Engineer: The target is a ferrous iron transporter FeoA-like domain-containing protein from the PVC group: MSHPDDLHPALSTGRSLMDLKDGEGGIIRANHDRKSAEMGLFPGVRVQMFRNRKHERSLVIGAGEARFLVSRAIAKKVEMEG

The starting binder is a nanobody, numbered sequentially along its chain: QVQLQESGGGLVQPGGSLRLSCSASGSISSMYLMGWYRQALGKQRELVANIASDGSTNYIDSVKGRFTISRDNAKNMVYLQMNSLKPEDTAVYFCNALRRRGGDFSEADNYWGQGTQVTVSS

Backbone model:
Amino acid sequence: MSHPDDLHPALSTGRSLMDLKDGEGGIIRANHDRKSAEMGLFPGVRVQMFRNRKHERSLVIGAGEARFLVSRAIAKKVEMEG
Amino acid sequence: QVQLQESGGGLVQPGGSLRLSCSASGSISSMYLMGWYRQALGKQRELVANIASDGSTNYIDSVKGRFTISRDNAKNMVYLQMNSLKPEDTAVYFCNALRRRGGDFSEADNYWGQGTQVTVSS
């Protein structure tokens, strides 16, 4: 049986797309929202947060030069790599 | 299509100030988000600041308190006032305009300028 730290070092953060701060980048680990995954937010894609304000319904992210408007409901379904 | 042109870059000593301007070829009043991004040599383009159509602003932590973004919809201009400049602010600065599209998820139409060089050096 593996040491607990060996099993889950990257997963211990538990971060979703909604948790990225402005200017922060990350790589998508999984996306449980089928439509956004099919339209470009799939595992392995590098994204950057451009606008994440708690009172706004949507956030703005980038992938390369593309920009996406993403509701918080969808952002919660997008898992980020640690 | 909207065309953006940056100006106001240059060479400045640490602690100095510059004001960048972004001129748009069309109305910016309908643009949801206007912003400034920067790219240092060998690095990826990163957010600096943005300003929404309602006037609300957003800054990355490293520039808060030193940089101020503003927009003048009547003149189709966006500005970045940069104070207390540091060597790490050296980069090409790009203006970006983003048009809103509806729904829970959408790819936005966005437009980029050609960039203006800012160099902060002794």

Analyst: All structures and changes in binding here reflect a model's prediction for each variant, not measurements.

Engineer: The first step is Asn58Tyr, in the binder's CDR2. How does it do?

Analyst: It ranks higher and becomes the reference. Asn58 hydrogen-bonds to the target's Asp22 and to the backbone of target Phe50. Tyrosine gives up the Phe50 bond, bonds to the backbone of Asp22, and lies against both Asp22 and Gly23. A broad ring plausibly suits the surface beside a glycine. Elsewhere, binder Arg100 gains contact with target Leu69, while binder Trp112 leaves target Arg67.

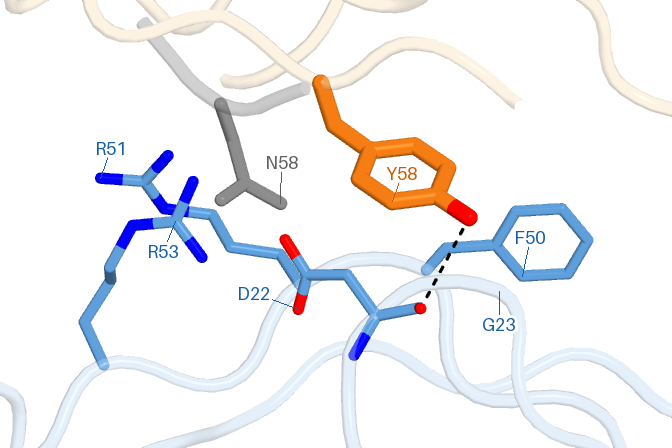
Asn58Tyr near target Asp22, Gly23 and Phe50, with the old side chain gray, the new one orange and target residues blue. The close-ups each come from a single predicted structure, whose polar contacts are dashed; only those that persist from model to model count as bonds in the text.

Engineer: What about Ser106Leu, in CDR3?

Analyst: That is predicted to be deleterious. Serine and leucine both make a backbone-to-backbone hydrogen bond with Leu69, on a target strand. The extra bulk earns no new contact, though the contacts don't reveal why it costs anything.

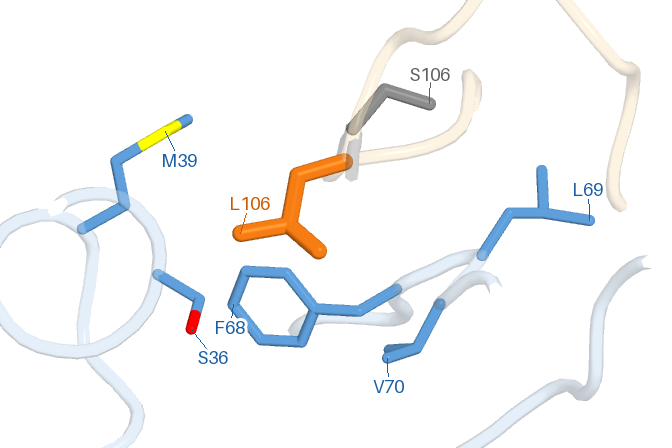
Ser106Leu beside target Phe68, Leu69 and Val70.

Engineer: And Asn110Arg, further along CDR3?

Analyst: It ranks far lower. In the reference, Asn110 hydrogen-bonds to the backbone of target Glu65. With arginine, the binder docks differently, and the new side chain only grazes target Glu38 and Met39. A long, positive residue may be unwelcome at the original site, close to the target's Arg67.

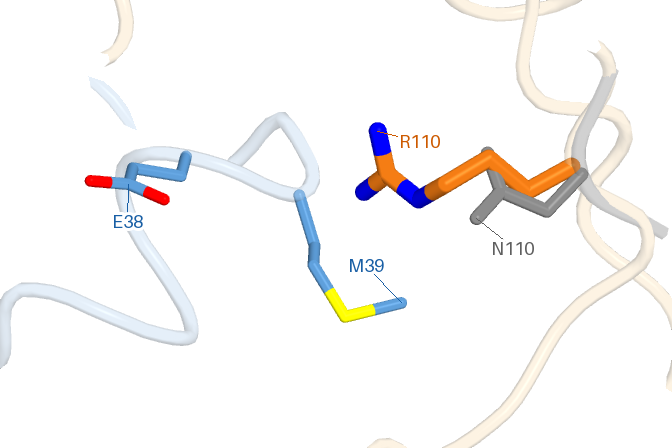
Asn110Arg with target Glu38 and Met39, the old binder laid onto the new pose.

Engineer: What does Phe105Leu do in the same loop?

Analyst: It is predicted to be neutral, so the reference stands. Phe105 nestles among the target's Ser36, Met39, Leu41, Phe68 and Val70. Leucine keeps the first two and adds Lys35, but misses the other three, and binder Asp104 loses touch with target Ile74. A smaller hydrophobic residue apparently suffices in this largely nonpolar patch.

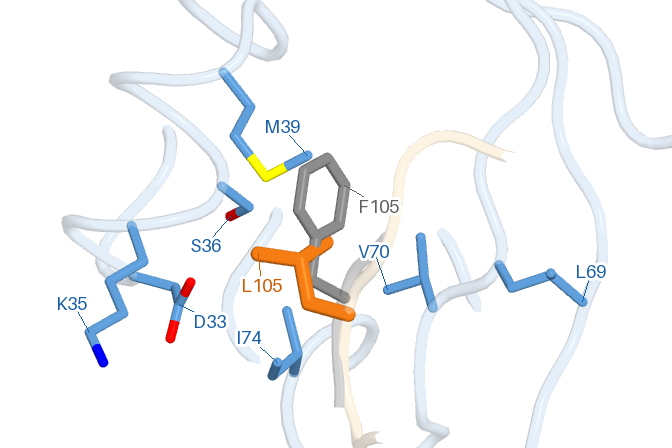
Phe105Leu near target Lys35, Ser36, Met39 and Val70.

Engineer: Suppose we reverse a CDR3 charge with Glu107Arg?

Analyst: The mutation is tolerated in the prediction, with no gain, and glutamate stays. Both residues rest against target Phe68. That suggests the contact relies on the carbon stretch they share, with the charge at the tip mattering little.

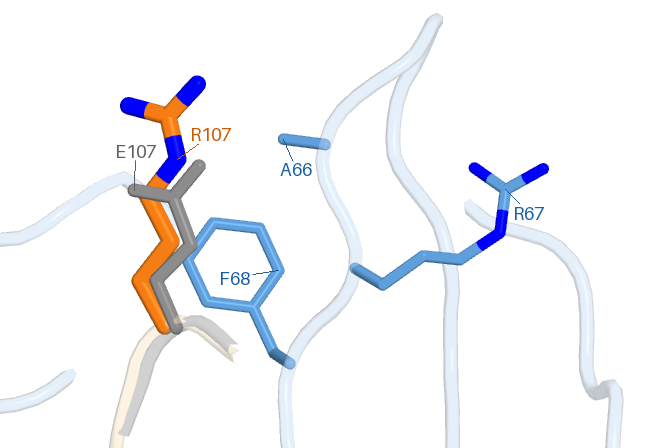
Glu107Arg beside target Ala66, Arg67 and Phe68.

Engineer: How about Leu98Pro, near the start of CDR3?

Analyst: It is predicted to be severely damaging. Leu98 leans on target Arg67, whereas proline has no consistent partner and the binder shifts to another pose. Proline restricts the backbone and lacks an amide hydrogen, so it may distort the base of the loop as well as removing that contact.

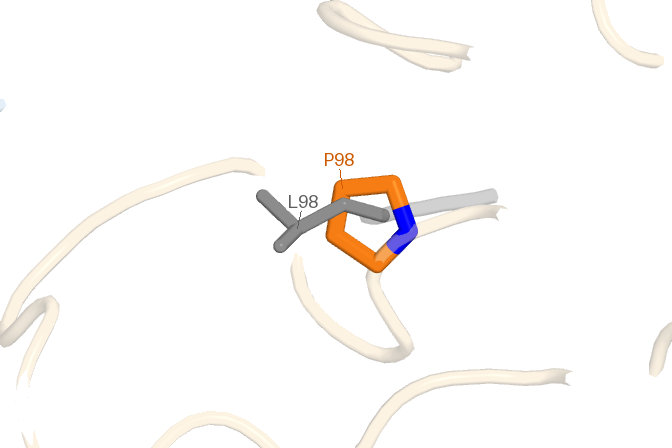
Leu98Pro, with the old binder laid onto the new pose and no target residue close enough to draw.

Engineer: What happens with Glu107Met?

Analyst: The ranking holds about level, and the reference is unchanged. Methionine touches target Phe68 just as glutamate does. Negative, positive and uncharged side chains all serve here, which fits a contact that is indifferent to charge.

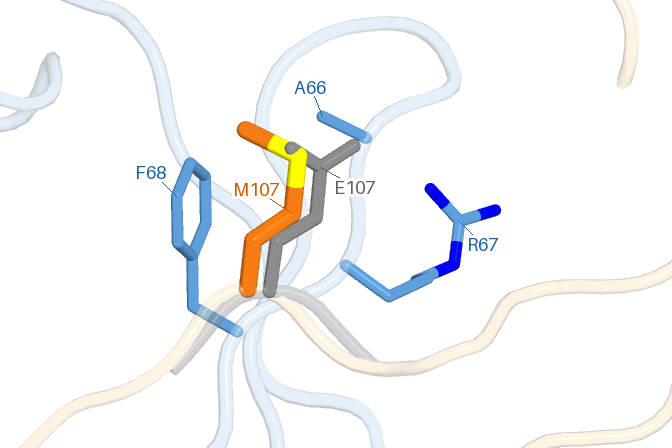
Glu107Met alongside target Ala66, Arg67 and Phe68.

Engineer: Back in CDR2, how does Ser56Ile fare?

Analyst: It ranks much lower. Ser56 hydrogen-bonds to the target's Arg51, while isoleucine merely brushes Arg51 and Arg53. Its branched, nonpolar side chain cannot replace the hydroxyl, and is probably a poor neighbour for two arginines.

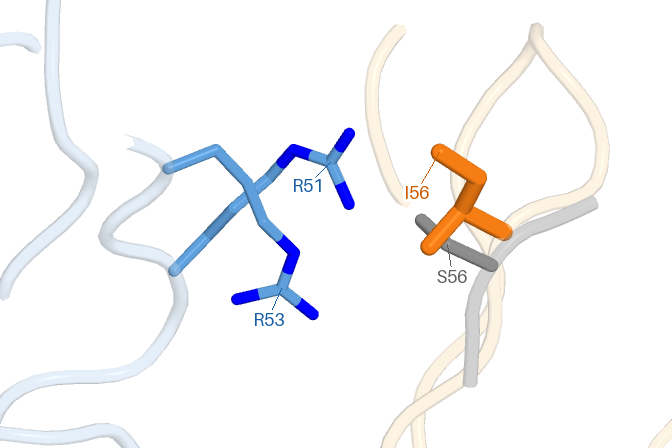
Ser56Ile near target Arg51 and Arg53.

Engineer: And Ser56Arg at that position?

Analyst: It is predicted to be strongly deleterious. The model cannot place this variant reliably, so there are no new contacts to trust. Arginine cannot accept serine's hydrogen bond from target Arg51, and it would bring like charges together. Both replacements point to a need for something small and polar.

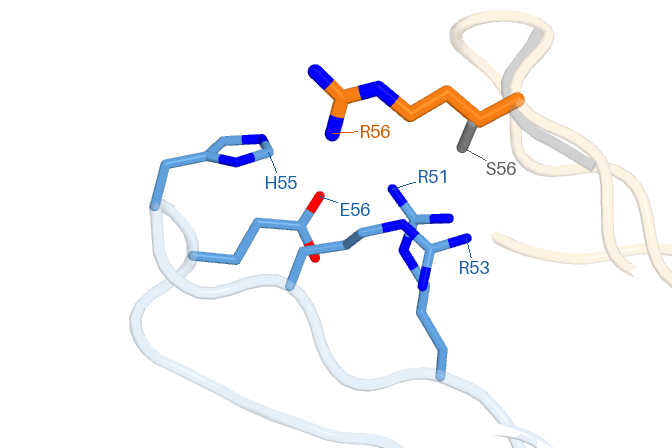
Ser56Arg laid onto the earlier design's pose, near target Arg51, Arg53, His55 and Glu56.

Engineer: What does an aromatic ring do in CDR3, with Ser106Phe?

Analyst: That variant ranks lower. Phenylalanine keeps the backbone bond to target Leu69 and also presses against that residue, but binder Arg100 and Ala108 both lose their contacts with it. The ring may be displacing its neighbours. Taken with the leucine result, this suggests that large hydrophobic residues suit the position less well than serine.

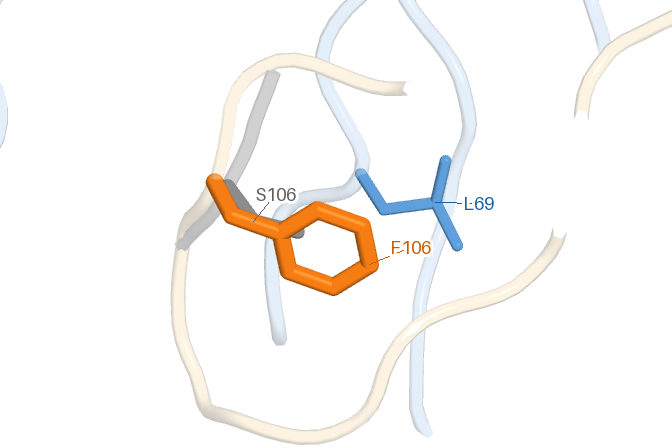
Ser106Phe beside target Leu69.

Engineer: What about Asp54Gly, in CDR2?

Analyst: It is predicted to be damaging. Asp54 forms a salt bridge with target Arg51, while also sitting near the like charge of target Glu56. Glycine makes no lasting contact, and binder Ala108 loses its hold on target Leu69. The salt bridge seems to be worth more than relief from the repulsion, although glycine could also loosen the loop.

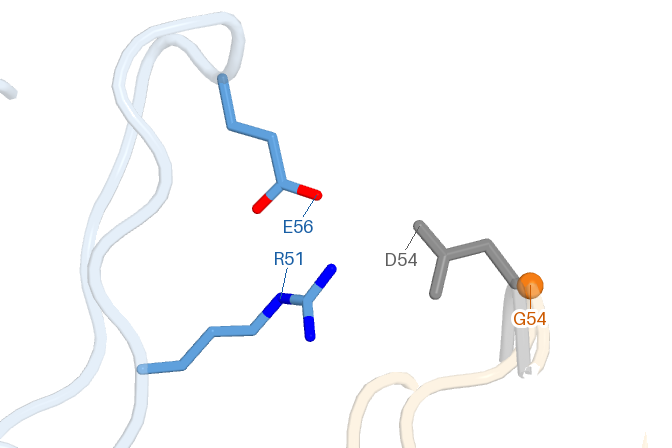
Asp54Gly near target Arg51 and Glu56.

Engineer: How does Arg99Trp, in CDR3, compare with the reference?

Analyst: It ranks lower. Arginine and tryptophan each make only glancing contact with target Leu69, so the contacts don't explain the drop.

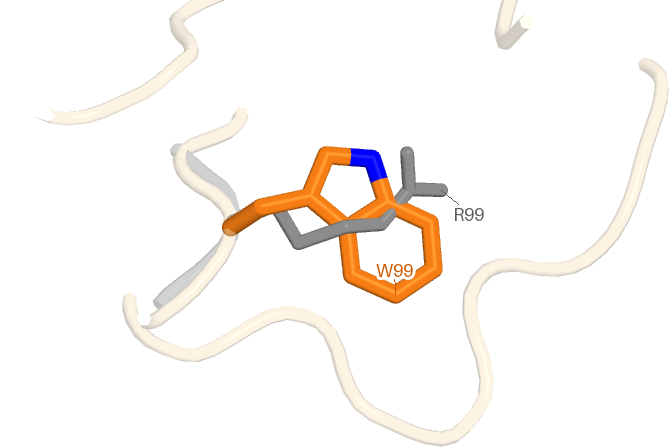
Arg99Trp, with no target residue close enough to draw.

Engineer: And if we lengthen the CDR2 acid with Asp54Glu?

Analyst: The predicted effect is neutral, and aspartate remains. Glutamate preserves both the salt bridge to target Arg51 and the proximity to target Glu56. Set beside glycine, this implies that the negative charge matters more than its exact reach.

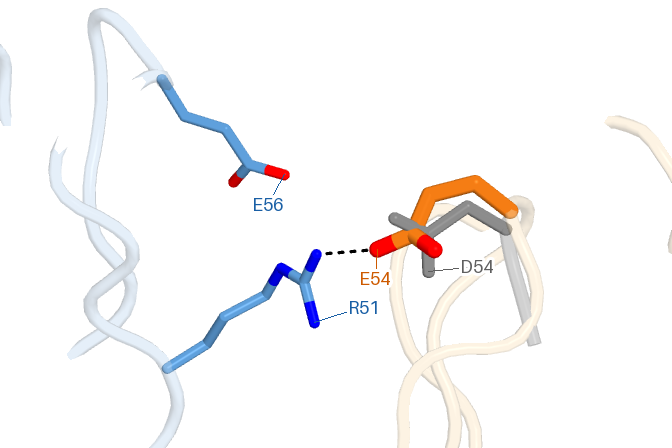
Asp54Glu with target Arg51 and Glu56.

Engineer: What does another acid in CDR2 do, with Asn50Asp?

Analyst: It is predicted to be deleterious. The binder's Asn50 hydrogen-bonds to the backbone of the target's Phe50, and aspartate trades that for a salt bridge with target Arg51. Three other contacts disappear: binder Leu33 with target Val60, binder Leu47 with target Phe50, and binder Ala52 with target Arg51. The new charge pair apparently cannot make up for the lost bond and looser fit.

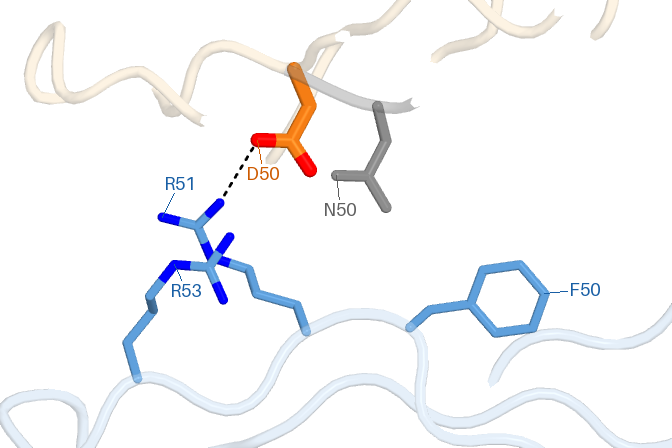
Asn50Asp near target Phe50, Arg51 and Arg53.

Engineer: What about Ala108Glu, in CDR3?

Analyst: It falls far below the reference in the ranking. Ala108 pairs its backbone with that of target Arg67 and touches Arg67 and Leu69. Glutamate keeps the backbone bond but lies against Phe68 and Leu69, forming no salt bridge with the arginine. Binder Tyr32 also loses target Leu69, and binder Asp104 loses target Ile74. An unpaired charge among nonpolar residues is the likely cost.

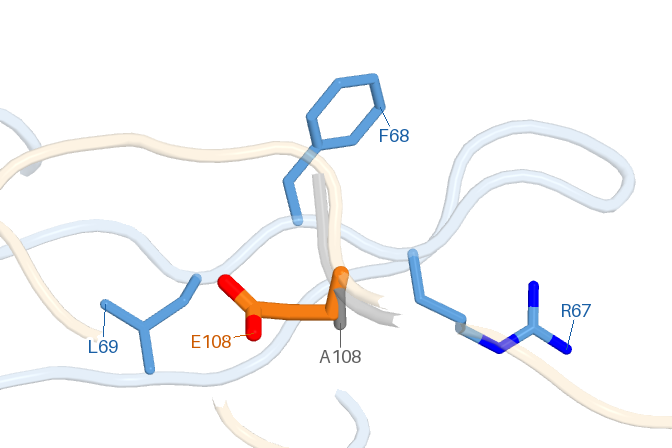
Ala108Glu beside target Arg67, Phe68 and Leu69.

Engineer: How does Phe105Tyr turn out?

Analyst: It is predicted to be tolerated, without enough change to replace the reference. Tyrosine retains all of phenylalanine's partners and adds a hydrogen bond to the backbone of target Met39. That bond may only repay the cost of taking a hydroxyl out of water.

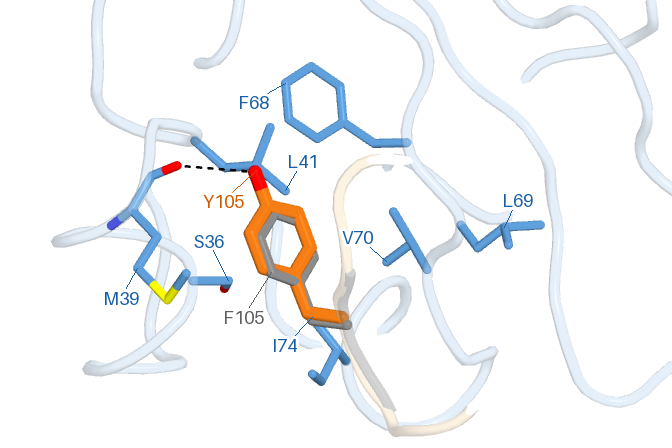
Phe105Tyr among target Ser36, Met39, Leu41, Phe68 and Val70.

Engineer: And Asn110Gln?

Analyst: It is predicted to be beneficial, and joins Asn58Tyr in the reference. Glutamine keeps asparagine's hydrogen bond to the backbone of target Glu65 and also rests against target Arg67. The additional methylene seems to provide useful reach while preserving the neutral amide that arginine lacks.

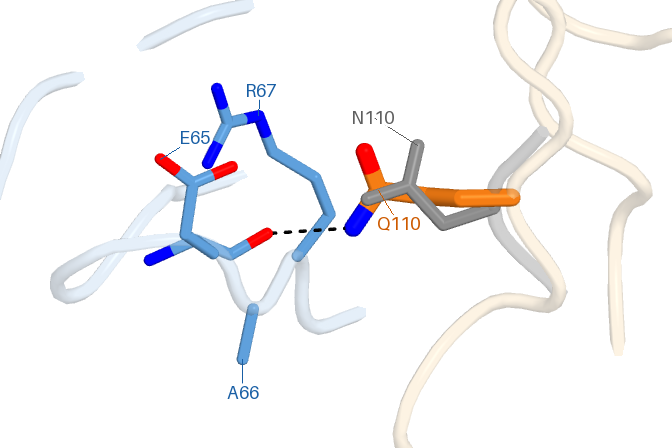
Asn110Gln near target Glu65, Ala66 and Arg67.

Engineer: On that design, what does Ala108Met do?

Analyst: It ranks higher, giving a new reference. Methionine keeps alanine's backbone bond to target Arg67 and its contacts with Arg67 and Leu69, then extends to Val60 and Phe68. The gain comes even though binder Tyr32 loses its contact with target Arg51 and its bond to target Glu56, and binder Tyr58 loses its bond to the backbone of target Asp22. There appears to be room here for a longer side chain, if it is nonpolar.

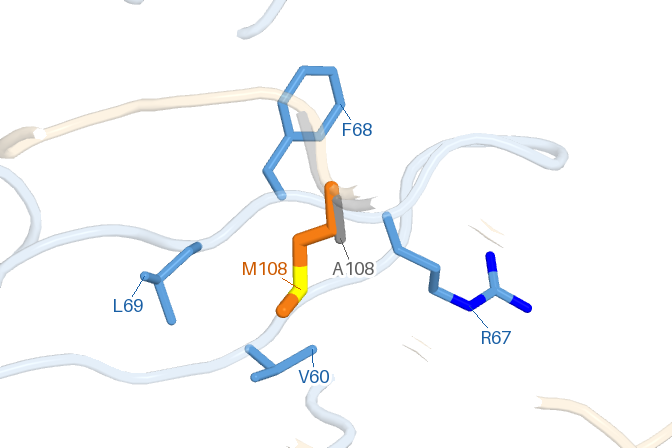
Ala108Met against target Val60, Arg67, Phe68 and Leu69.

Engineer: What if that methionine changes, with Met108Leu?

Analyst: The variant ranks lower, so methionine stays. Leucine touches the same target residues and makes the same backbone bond, which leaves the difference unexplained by contacts. Methionine's flexible, unbranched chain may simply fit the space better.

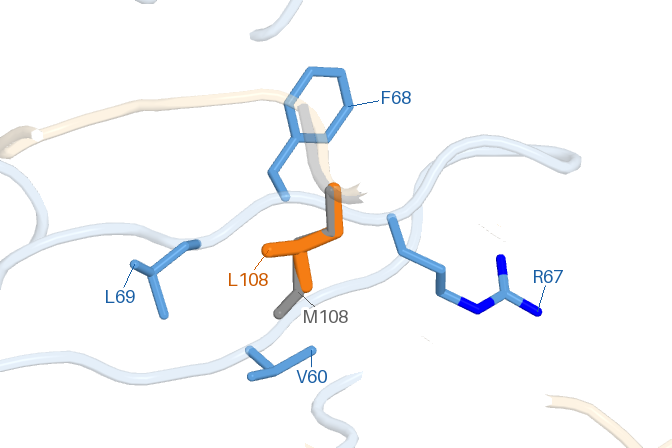
Met108Leu against target Val60, Arg67, Phe68 and Leu69.

Engineer: Which design comes out best overall?

Analyst: Asn58Tyr + Ala108Met + Asn110Gln ranks far higher than the start, with a confidently predicted interface. Its sequence is: QVQLQESGGGLVQPGGSLRLSCSASGSISSMYLMGWYRQALGKQRELVANIASDGSTYYIDSVKGRFTISRDNAKNMVYLQMNSLKPEDTAVYFCNALRRRGGDFSEMDQYWGQGTQVTVSS

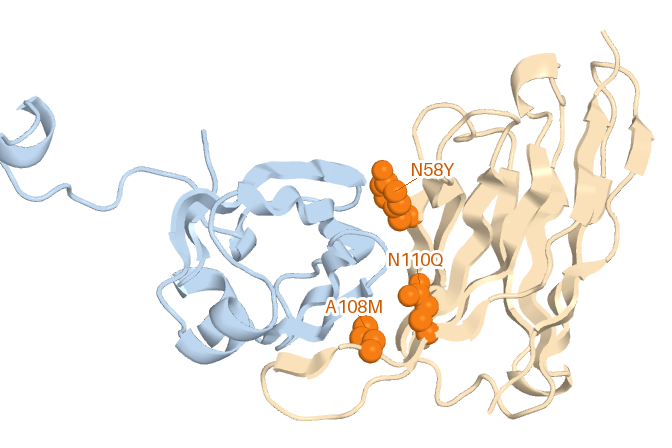
The whole final complex, with the target pale blue, the binder pale orange and the side chains that differ from the start as orange spheres.

Engineer: So what does this target want from a binder?

Analyst: The predictions favor a CDR3 that runs along the target strand from Arg67 to Ser71, held by backbone bonds from binder positions 104, 106 and 108. On that loop they favor a small serine at 106, a flexible hydrophobic methionine at 108, and a neutral amide at 110, preferably glutamine, to reach the backbone of target Glu65. Position 105 accepts phenylalanine, tyrosine or leucine beside target Met39, and 107 accepts long side chains regardless of charge.

In CDR2, they favor an acid at 54 and serine at 56 to engage target Arg51, asparagine at 50 for the backbone of target Phe50, and tyrosine at 58 over target Asp22 and Gly23.

They disfavor bulk at binder positions 56 and 106, proline at 98, tryptophan at 99, arginine at 110 and glycine at 54. Acids at 50 and 108 also rank lower, so a nearby target arginine is not reason enough to add a negative charge.